# Reading a minibinder's interface with a DUF7793 protein

The target is a DUF7793 domain-containing protein from Allomuricauda, possibly a single domain of it: MKKHVENDMASMWLENEILFFSWKKEVDLDLSIAQRIVGDRLQLQQGKDYPVLCNLNGLRSVEKDAWCYLVGEGSELIKAIALVYSTPLEYALSQYFKKRMSSIPTQVFGEQSEAKEFLLHSN

The starting design is a helical minibinder of 94 residues: MKAEEEEAEQIFGAYAKYGGTILGGPVKTEEERELFRNVMEQIKEKFSLEVLRKELKKAKEGKKIFSPKSPEDREFKKNMIKALEQIIKEKEAQ

The target's site centres on a helix bearing Pro88, Leu89, Tyr91, Ala92, Leu93, Gln95, Tyr96 and Lys99. Nearby lie Tyr85 on a strand, Thr87 and Arg60 in loops, and Lys64 and Trp67 on another helix. All structures here are models, and every effect on binding is an estimate that no experiment has checked.

Each mutant is made from the running best and compared with it. Replaced residues always belong to the binder, and the residues they touch belong to the target.

## The first helix and the loop at Phe47

Problem. Ile22 rests on the target's Tyr96, while Phe47 lies against Tyr85, Thr87, Pro88 and Tyr91. What follows from isoleucine 22 to alanine with phenylalanine 47 to leucine?

Solution. Predicted affinity falls sharply, and the mutant finds no reliable binding position. Both side chains shrink, probably leaving hydrophobic surface uncovered.

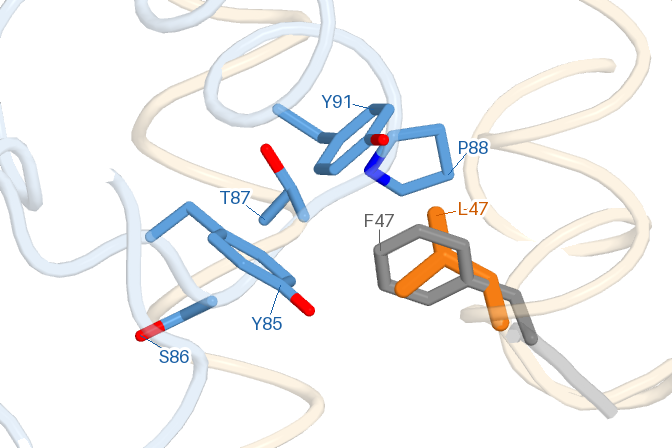
Phenylalanine 47 to leucine near Tyr85, Pro88 and Tyr91, with the old side chain gray, the new one orange and target residues blue. Dashes in these pictures mark polar contacts in a single prediction; a bond that most other predictions lack is treated as absent in the text.

Problem. Now take three residues without lasting target contacts. What do phenylalanine 12 to tyrosine, threonine 21 to asparagine and lysine 63 to leucine do?

Solution. The modelled interaction gets stronger, and all three are carried forward. Only Asn21 reaches the target, grazing Val62 and Trp67. The binder shifts, however: its Phe66 leaves Leu89, its Tyr18 meets Ala92, and its Ile22 gains packing and a backbone hydrogen bond with Trp67. The benefit may come from this reseating.

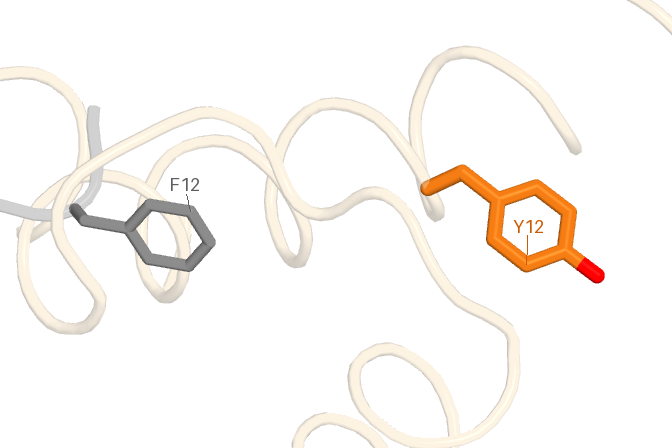
Phenylalanine 12 to tyrosine, with no target residue near enough to draw.

## Around the second helix

Problem. Glu31 forms a salt bridge with the target's Lys99, and Phe66 now touches Arg60. How does glutamate 31 to lysine with phenylalanine 66 to tyrosine fare?

Solution. Predicted affinity is lower. Neither new residue holds a contact. Reversing the charge opposite Lys99 is a likely cost.

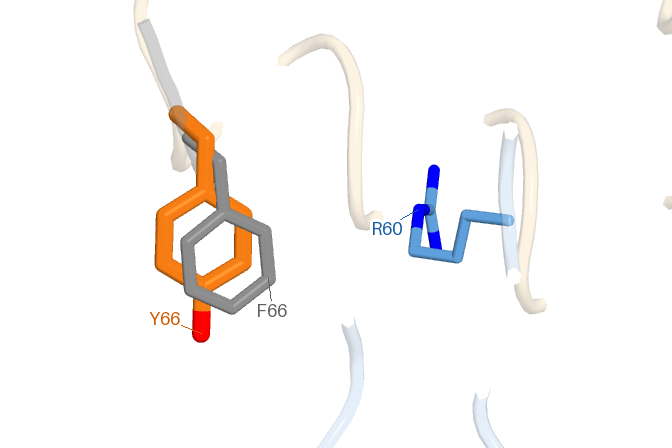
Phenylalanine 66 to tyrosine beside the target's Arg60.

Problem. Lys46 leans on the target's Tyr91, and Gln86 has no steady partner. What about lysine 46 to phenylalanine with glutamine 86 to lysine?

Solution. The modelled interface deteriorates. Phe46 still meets Tyr91, and the binder's Gln42 gains a hydrogen bond there, but the bond to Trp67 disappears. The contacts leave unclear which replacement is responsible.

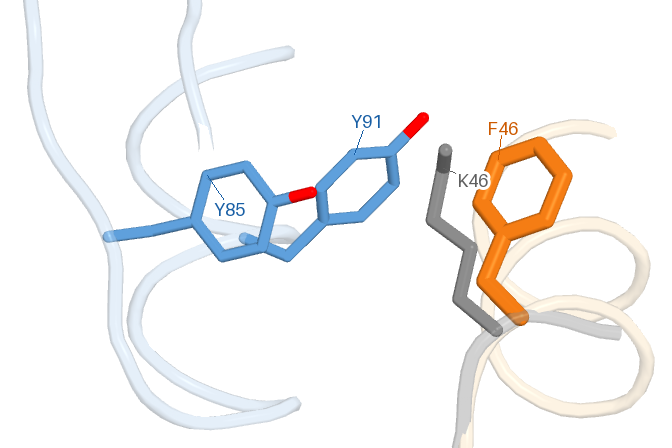
Lysine 46 to phenylalanine near the target's Tyr85 and Tyr91.

Problem. Leu35 covers the target's Tyr96 and Lys99, next to the Glu31 salt bridge. What happens with glutamate 31 to isoleucine and leucine 35 to lysine?

Solution. The predicted effect is strongly negative. Ile31 makes no stable contact, and Lys35 sits close to Lys99, apparently trading attraction for repulsion.

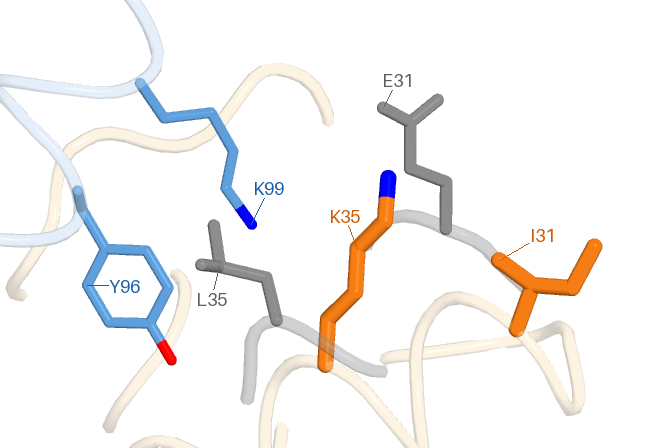
Leucine 35 to lysine and glutamate 31 to isoleucine near the target's Tyr96 and Lys99.

## Aromatic side chains and their neighbours

Problem. Tyr18 touches the target's Leu89, Ala92 and Tyr96. Phe36 also touches Tyr96, and Lys58 pairs with Glu26. What comes of tyrosine 18 to tryptophan, phenylalanine 36 to lysine and lysine 58 to isoleucine?

Solution. The modelled interaction gets much weaker. The binder shifts and all three positions lose their partners, so the cost may be shared.

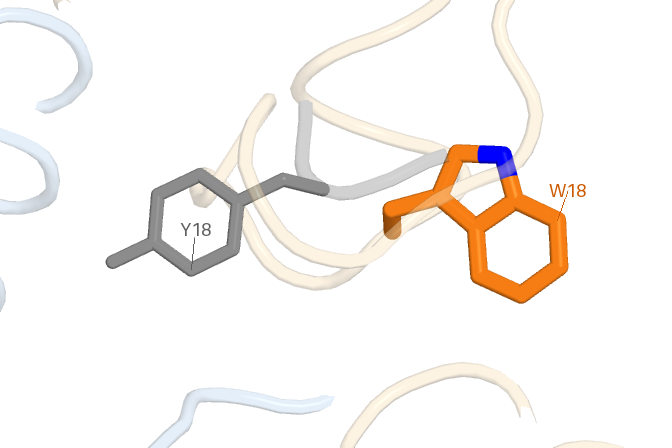
Tyrosine 18 to tryptophan, with no target residue within drawing range.

Problem. On the fourth helix, Phe76 contacts the target's Ser61 and Met80 contacts Leu89. What is expected of phenylalanine 76 to isoleucine with methionine 80 to lysine?

Solution. Predicted affinity drops steeply. Both contacts vanish, and the binder moves, making new hydrogen bonds to Val62 and Tyr91. The lost ring or the added positive charge could be the cause.

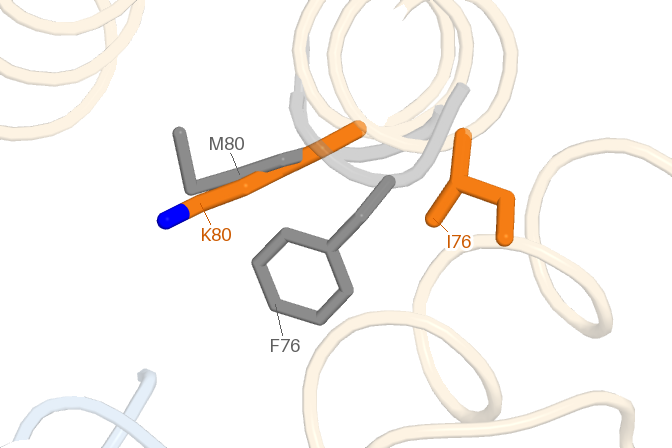
Phenylalanine 76 to isoleucine and methionine 80 to lysine, with no target residue close enough to show.

Problem. Phe47 occupies the patch around the target's Pro88, and Phe76 touches Ser61. How do phenylalanine 47 to histidine and phenylalanine 76 to histidine compare?

Solution. Predicted affinity is far lower, with no dependable placement of the binder. Histidine keeps a ring, but a smaller, more polar one that probably packs less well.

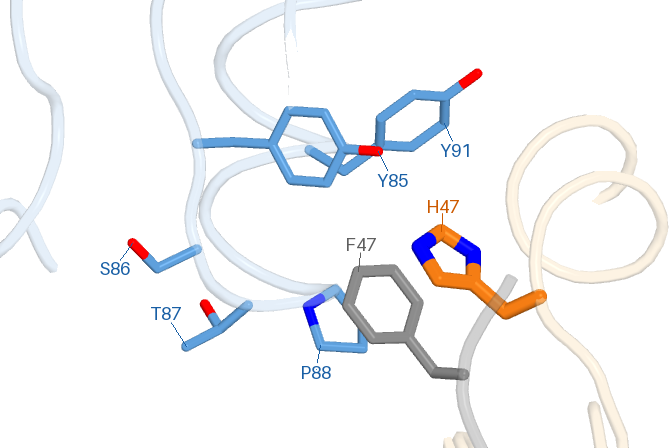
Phenylalanine 47 to histidine among the target's Tyr85, Pro88 and Tyr91.

Problem. Leu23 lies on the target's Tyr96 and Arg100, Tyr18 on Leu89, Ala92 and Tyr96, and Phe47 around Pro88. What results from tyrosine 18 to arginine, leucine 23 to glutamate and phenylalanine 47 to leucine?

Solution. The modelled interface deteriorates severely, and the arrangement becomes uncertain. Two charges enter a largely nonpolar surface as a ring leaves position 47, and any of these could contribute.

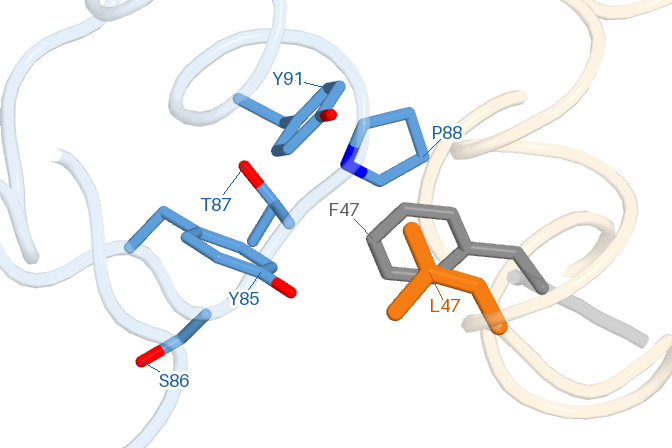
Phenylalanine 47 to leucine beside the target's Tyr85, Thr87, Pro88 and Tyr91.

## Charges near Lys99 and Pro88

Problem. Leu23 meets the target's Tyr96 and Arg100, while Glu31 pairs with Lys99. Where does leucine 23 to glutamate with glutamate 31 to tryptophan lead?

Solution. Predicted affinity falls. Glu23 merely brushes Lys64. Trp31 lies against Lys99 but cannot form a salt bridge, which suggests that contact alone may not suffice there.

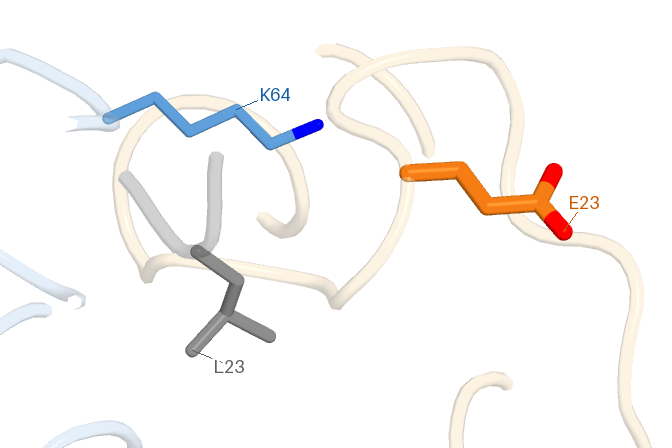
Leucine 23 to glutamate near the target's Lys64.

Problem. Leu52 sits against the target's Pro88, away from Glu31's partner Lys99. What do glutamate 31 to isoleucine and leucine 52 to lysine bring?

Solution. The predicted effect is heavily negative, and no trustworthy complex emerges. Losing the salt bridge while placing a charge beside proline plausibly disturbs both ends of the site.

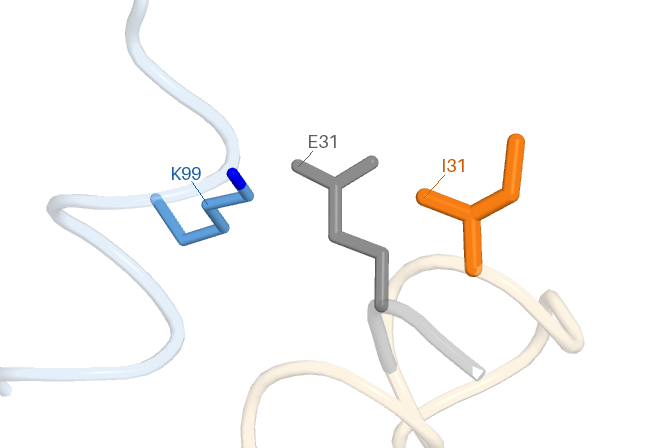
Glutamate 31 to isoleucine opposite the target's Lys99.

Problem. Phe47 covers the Pro88 patch, Phe66 touches the target's Arg60, and Lys77 pairs with Asp28 while lying near Arg60. What of phenylalanine 47 to lysine, phenylalanine 66 to asparagine and lysine 77 to glutamate?

Solution. Predicted affinity is much lower, and the binder's position is unresolved. Every mutant lacking Phe47 has behaved this way, although none changes it alone.

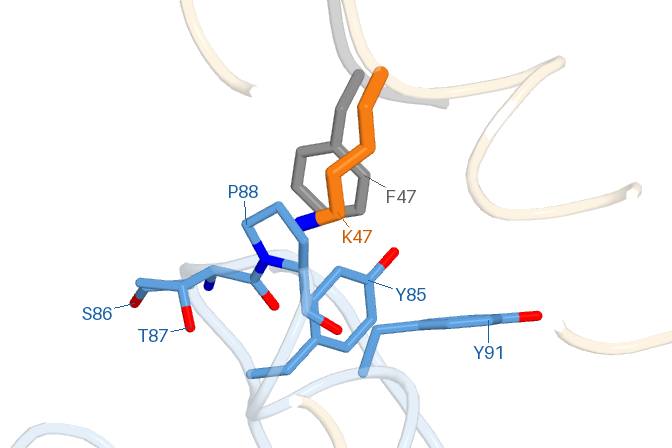
Phenylalanine 47 to lysine near the target's Tyr85, Pro88 and Tyr91.

Problem. Val51 touches the target's Pro88, and Met80 touches Leu89. What is the effect of valine 51 to threonine with methionine 80 to glutamate?

Solution. Predicted affinity rises, and this mutant becomes the running best. Neither new residue keeps a steady contact. Elsewhere, the binder's Ile22 gains Ala92 and its Gln42 hydrogen-bonds to Tyr91, while some first-helix contacts lapse. Glutamate may suit the vicinity of Arg60 better than the earlier lysine, but the contacts do not establish why the pair helps.

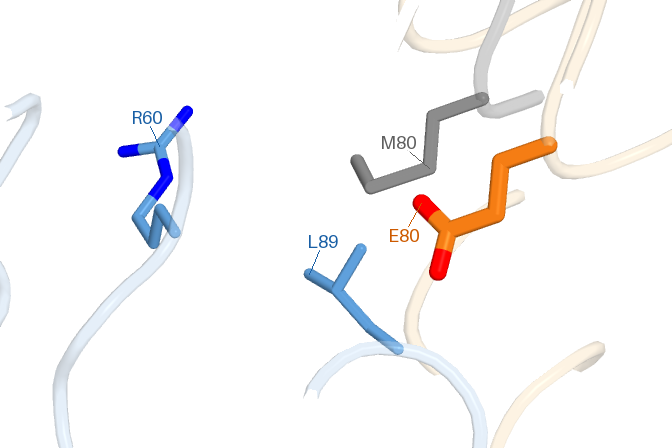
Methionine 80 to glutamate near the target's Arg60 and Leu89.

## The surface around Ala92 and Tyr96

Problem. Ile22 now touches the target's Ala92, Leu93 and Tyr96, with a backbone hydrogen bond to Trp67. Phe66 has no regular partner. What follows from isoleucine 22 to proline and phenylalanine 66 to lysine?

Solution. Predicted affinity is essentially unchanged, so the running best stays. In a shifted complex, Pro22 only grazes Lys64 and Arg100, while Lys66 forms a salt bridge with Asp28. New contacts may offset the lost ones.

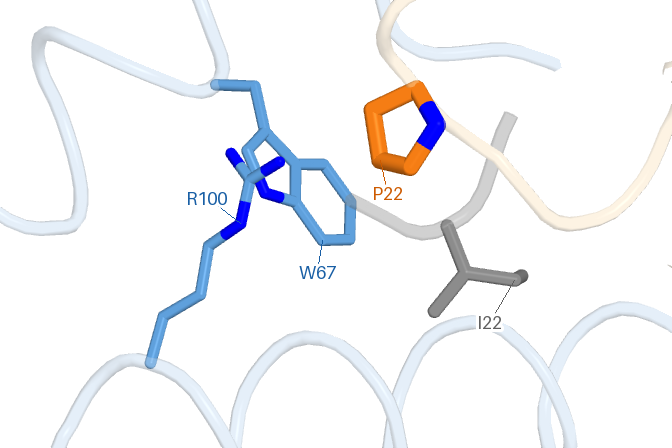
Isoleucine 22 to proline near the target's Trp67 and Arg100.

Problem. Ile22 sits by the target's Tyr96, Glu31 pairs with Lys99, and Gln42 bonds to Tyr91. How does a mutant with isoleucine 22 to lysine, glutamate 31 to glutamine and glutamine 42 to leucine behave?

Solution. The modelled interaction gets far weaker. The binder docks differently, with Lys22 and Gln31 unpartnered and Leu42 on Ala92 and Gln95. Removing three anchors together probably unseats it.

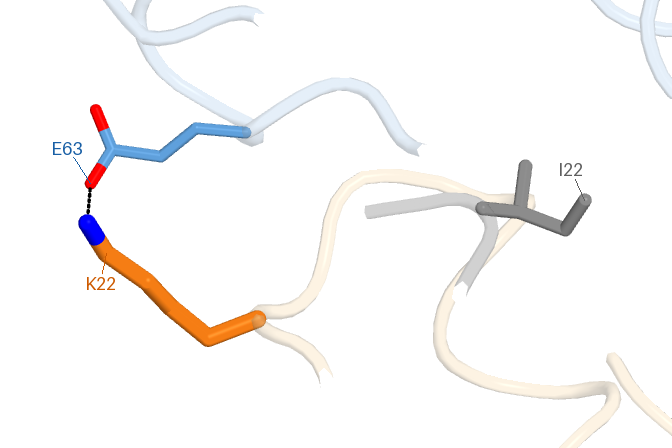
Isoleucine 22 to lysine near the target's Glu63.

Problem. Ile22 and Phe36 both contact the target's Tyr96. What happens with isoleucine 22 to proline and phenylalanine 36 to lysine?

Solution. The predicted effect is negative. The binder slides, Pro22 keeps only Ala92, and Lys36 holds nothing. Since proline was tolerated earlier, either losing Phe36 or lacking Lys66 could explain the difference.

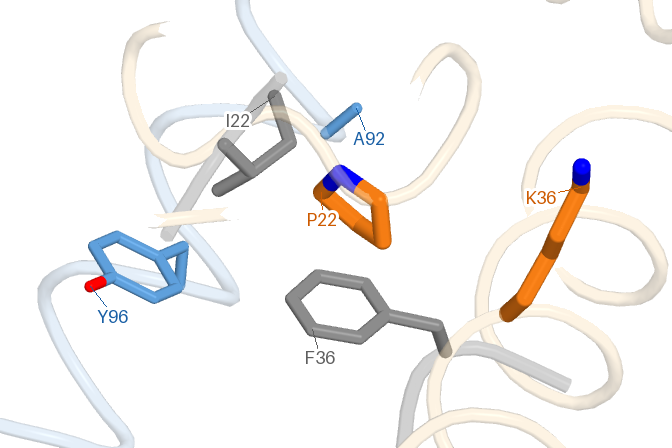
Isoleucine 22 to proline and phenylalanine 36 to lysine near the target's Ala92 and Tyr96.

Problem. Take that same pair, isoleucine 22 to proline and phenylalanine 36 to lysine, and add leucine 35 to valine. All three original residues touch the target's Tyr96, and Leu35 also reaches Lys99. What now?

Solution. Predicted affinity falls a long way. The binder adopts another orientation, with Val35 out of contact. Only valine distinguishes this mutant from the previous one, so in this background leucine's extra reach seems to matter.

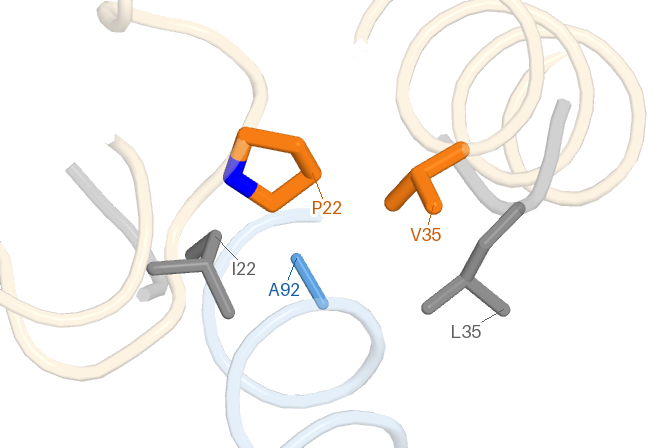
Isoleucine 22 to proline and leucine 35 to valine near the target's Ala92.

Problem. Ile22 spans the target's Ala92, Leu93 and Tyr96, while Leu52 just skims Pro88. What do isoleucine 22 to leucine and leucine 52 to phenylalanine do?

Solution. The modelled interface deteriorates greatly. Leu22 settles on Leu89 and Leu93, and Phe52 on Pro88, but the binder's Glu31 loses Lys99 and its Phe36 loses Tyr96. Extra packing at one end may pry open the other.

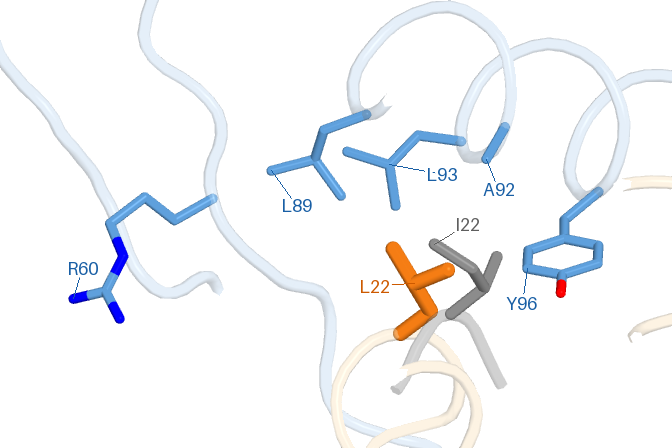
Isoleucine 22 to leucine among the target's Leu89, Ala92, Leu93 and Tyr96.

Problem. Phe36 touches the target's Tyr96, Gln42 bonds to and rests on Tyr91, and Glu55 contacts Thr87 and Pro88. What comes of phenylalanine 36 to tyrosine, glutamine 42 to serine and glutamate 55 to alanine?

Solution. Predicted affinity is far lower. Ser42 keeps the hydrogen bond without the packing, Ala55 retains only Pro88, and Tyr36 loses contact. The Lys99 salt bridge also breaks, so several losses probably add up.

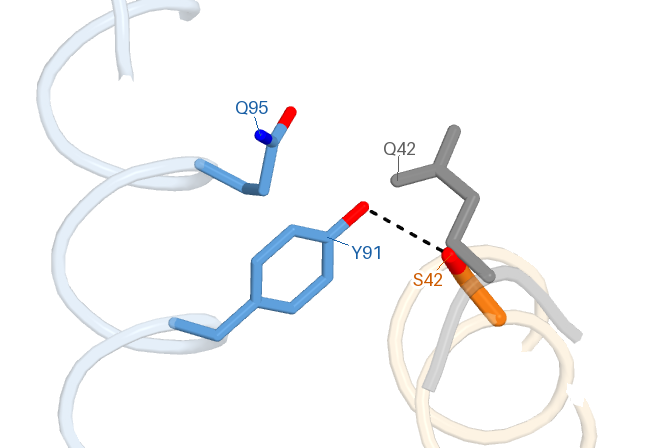
Glutamine 42 to serine near the target's Tyr91 and Gln95.

## The whole interface

The best design overall carries Tyr12, Asn21, Thr51, Leu63 and Glu80, and its predicted affinity is far higher than the starting design's: MKAEEEEAEQIYGAYAKYGGNILGGPVKTEEERELFRNVMEQIKEKFSLETLRKELKKAKEGLKIFSPKSPEDREFKKNEIKALEQIIKEKEAQ

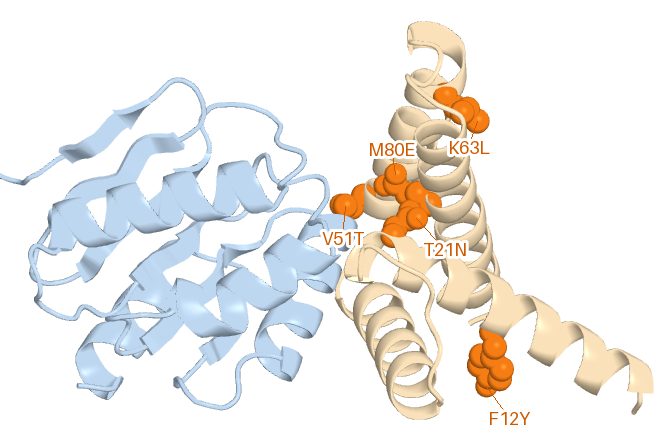
The final complex, with the target pale blue, the binder pale orange and side chains that differ from the start as orange spheres.

None of these five holds a steady target contact, so their benefit is probably indirect. Because replacements came in groups, most lessons about single positions remain inferences.

The predictions favor a hydrophobic cover for the target's helix. That means the binder's Phe47 and Ile43 at Pro88 and Tyr91, Val39 over Tyr91, Ala92 and Gln95, Tyr18 on Leu89, and Ile22, Leu23, Leu35 and Phe36 around Tyr96. At the margins, they favor an acidic residue at binder position 31 facing the target's Lys99, and side chains at 42, 46 and 55 long enough to lie on Tyr91, Thr87 and Pro88. They argue against charges within the hydrophobic cover, smaller or polar residues at 47, a shorter side chain at 35, and added bulk near Pro88 that comes at the expense of the Lys99 salt bridge.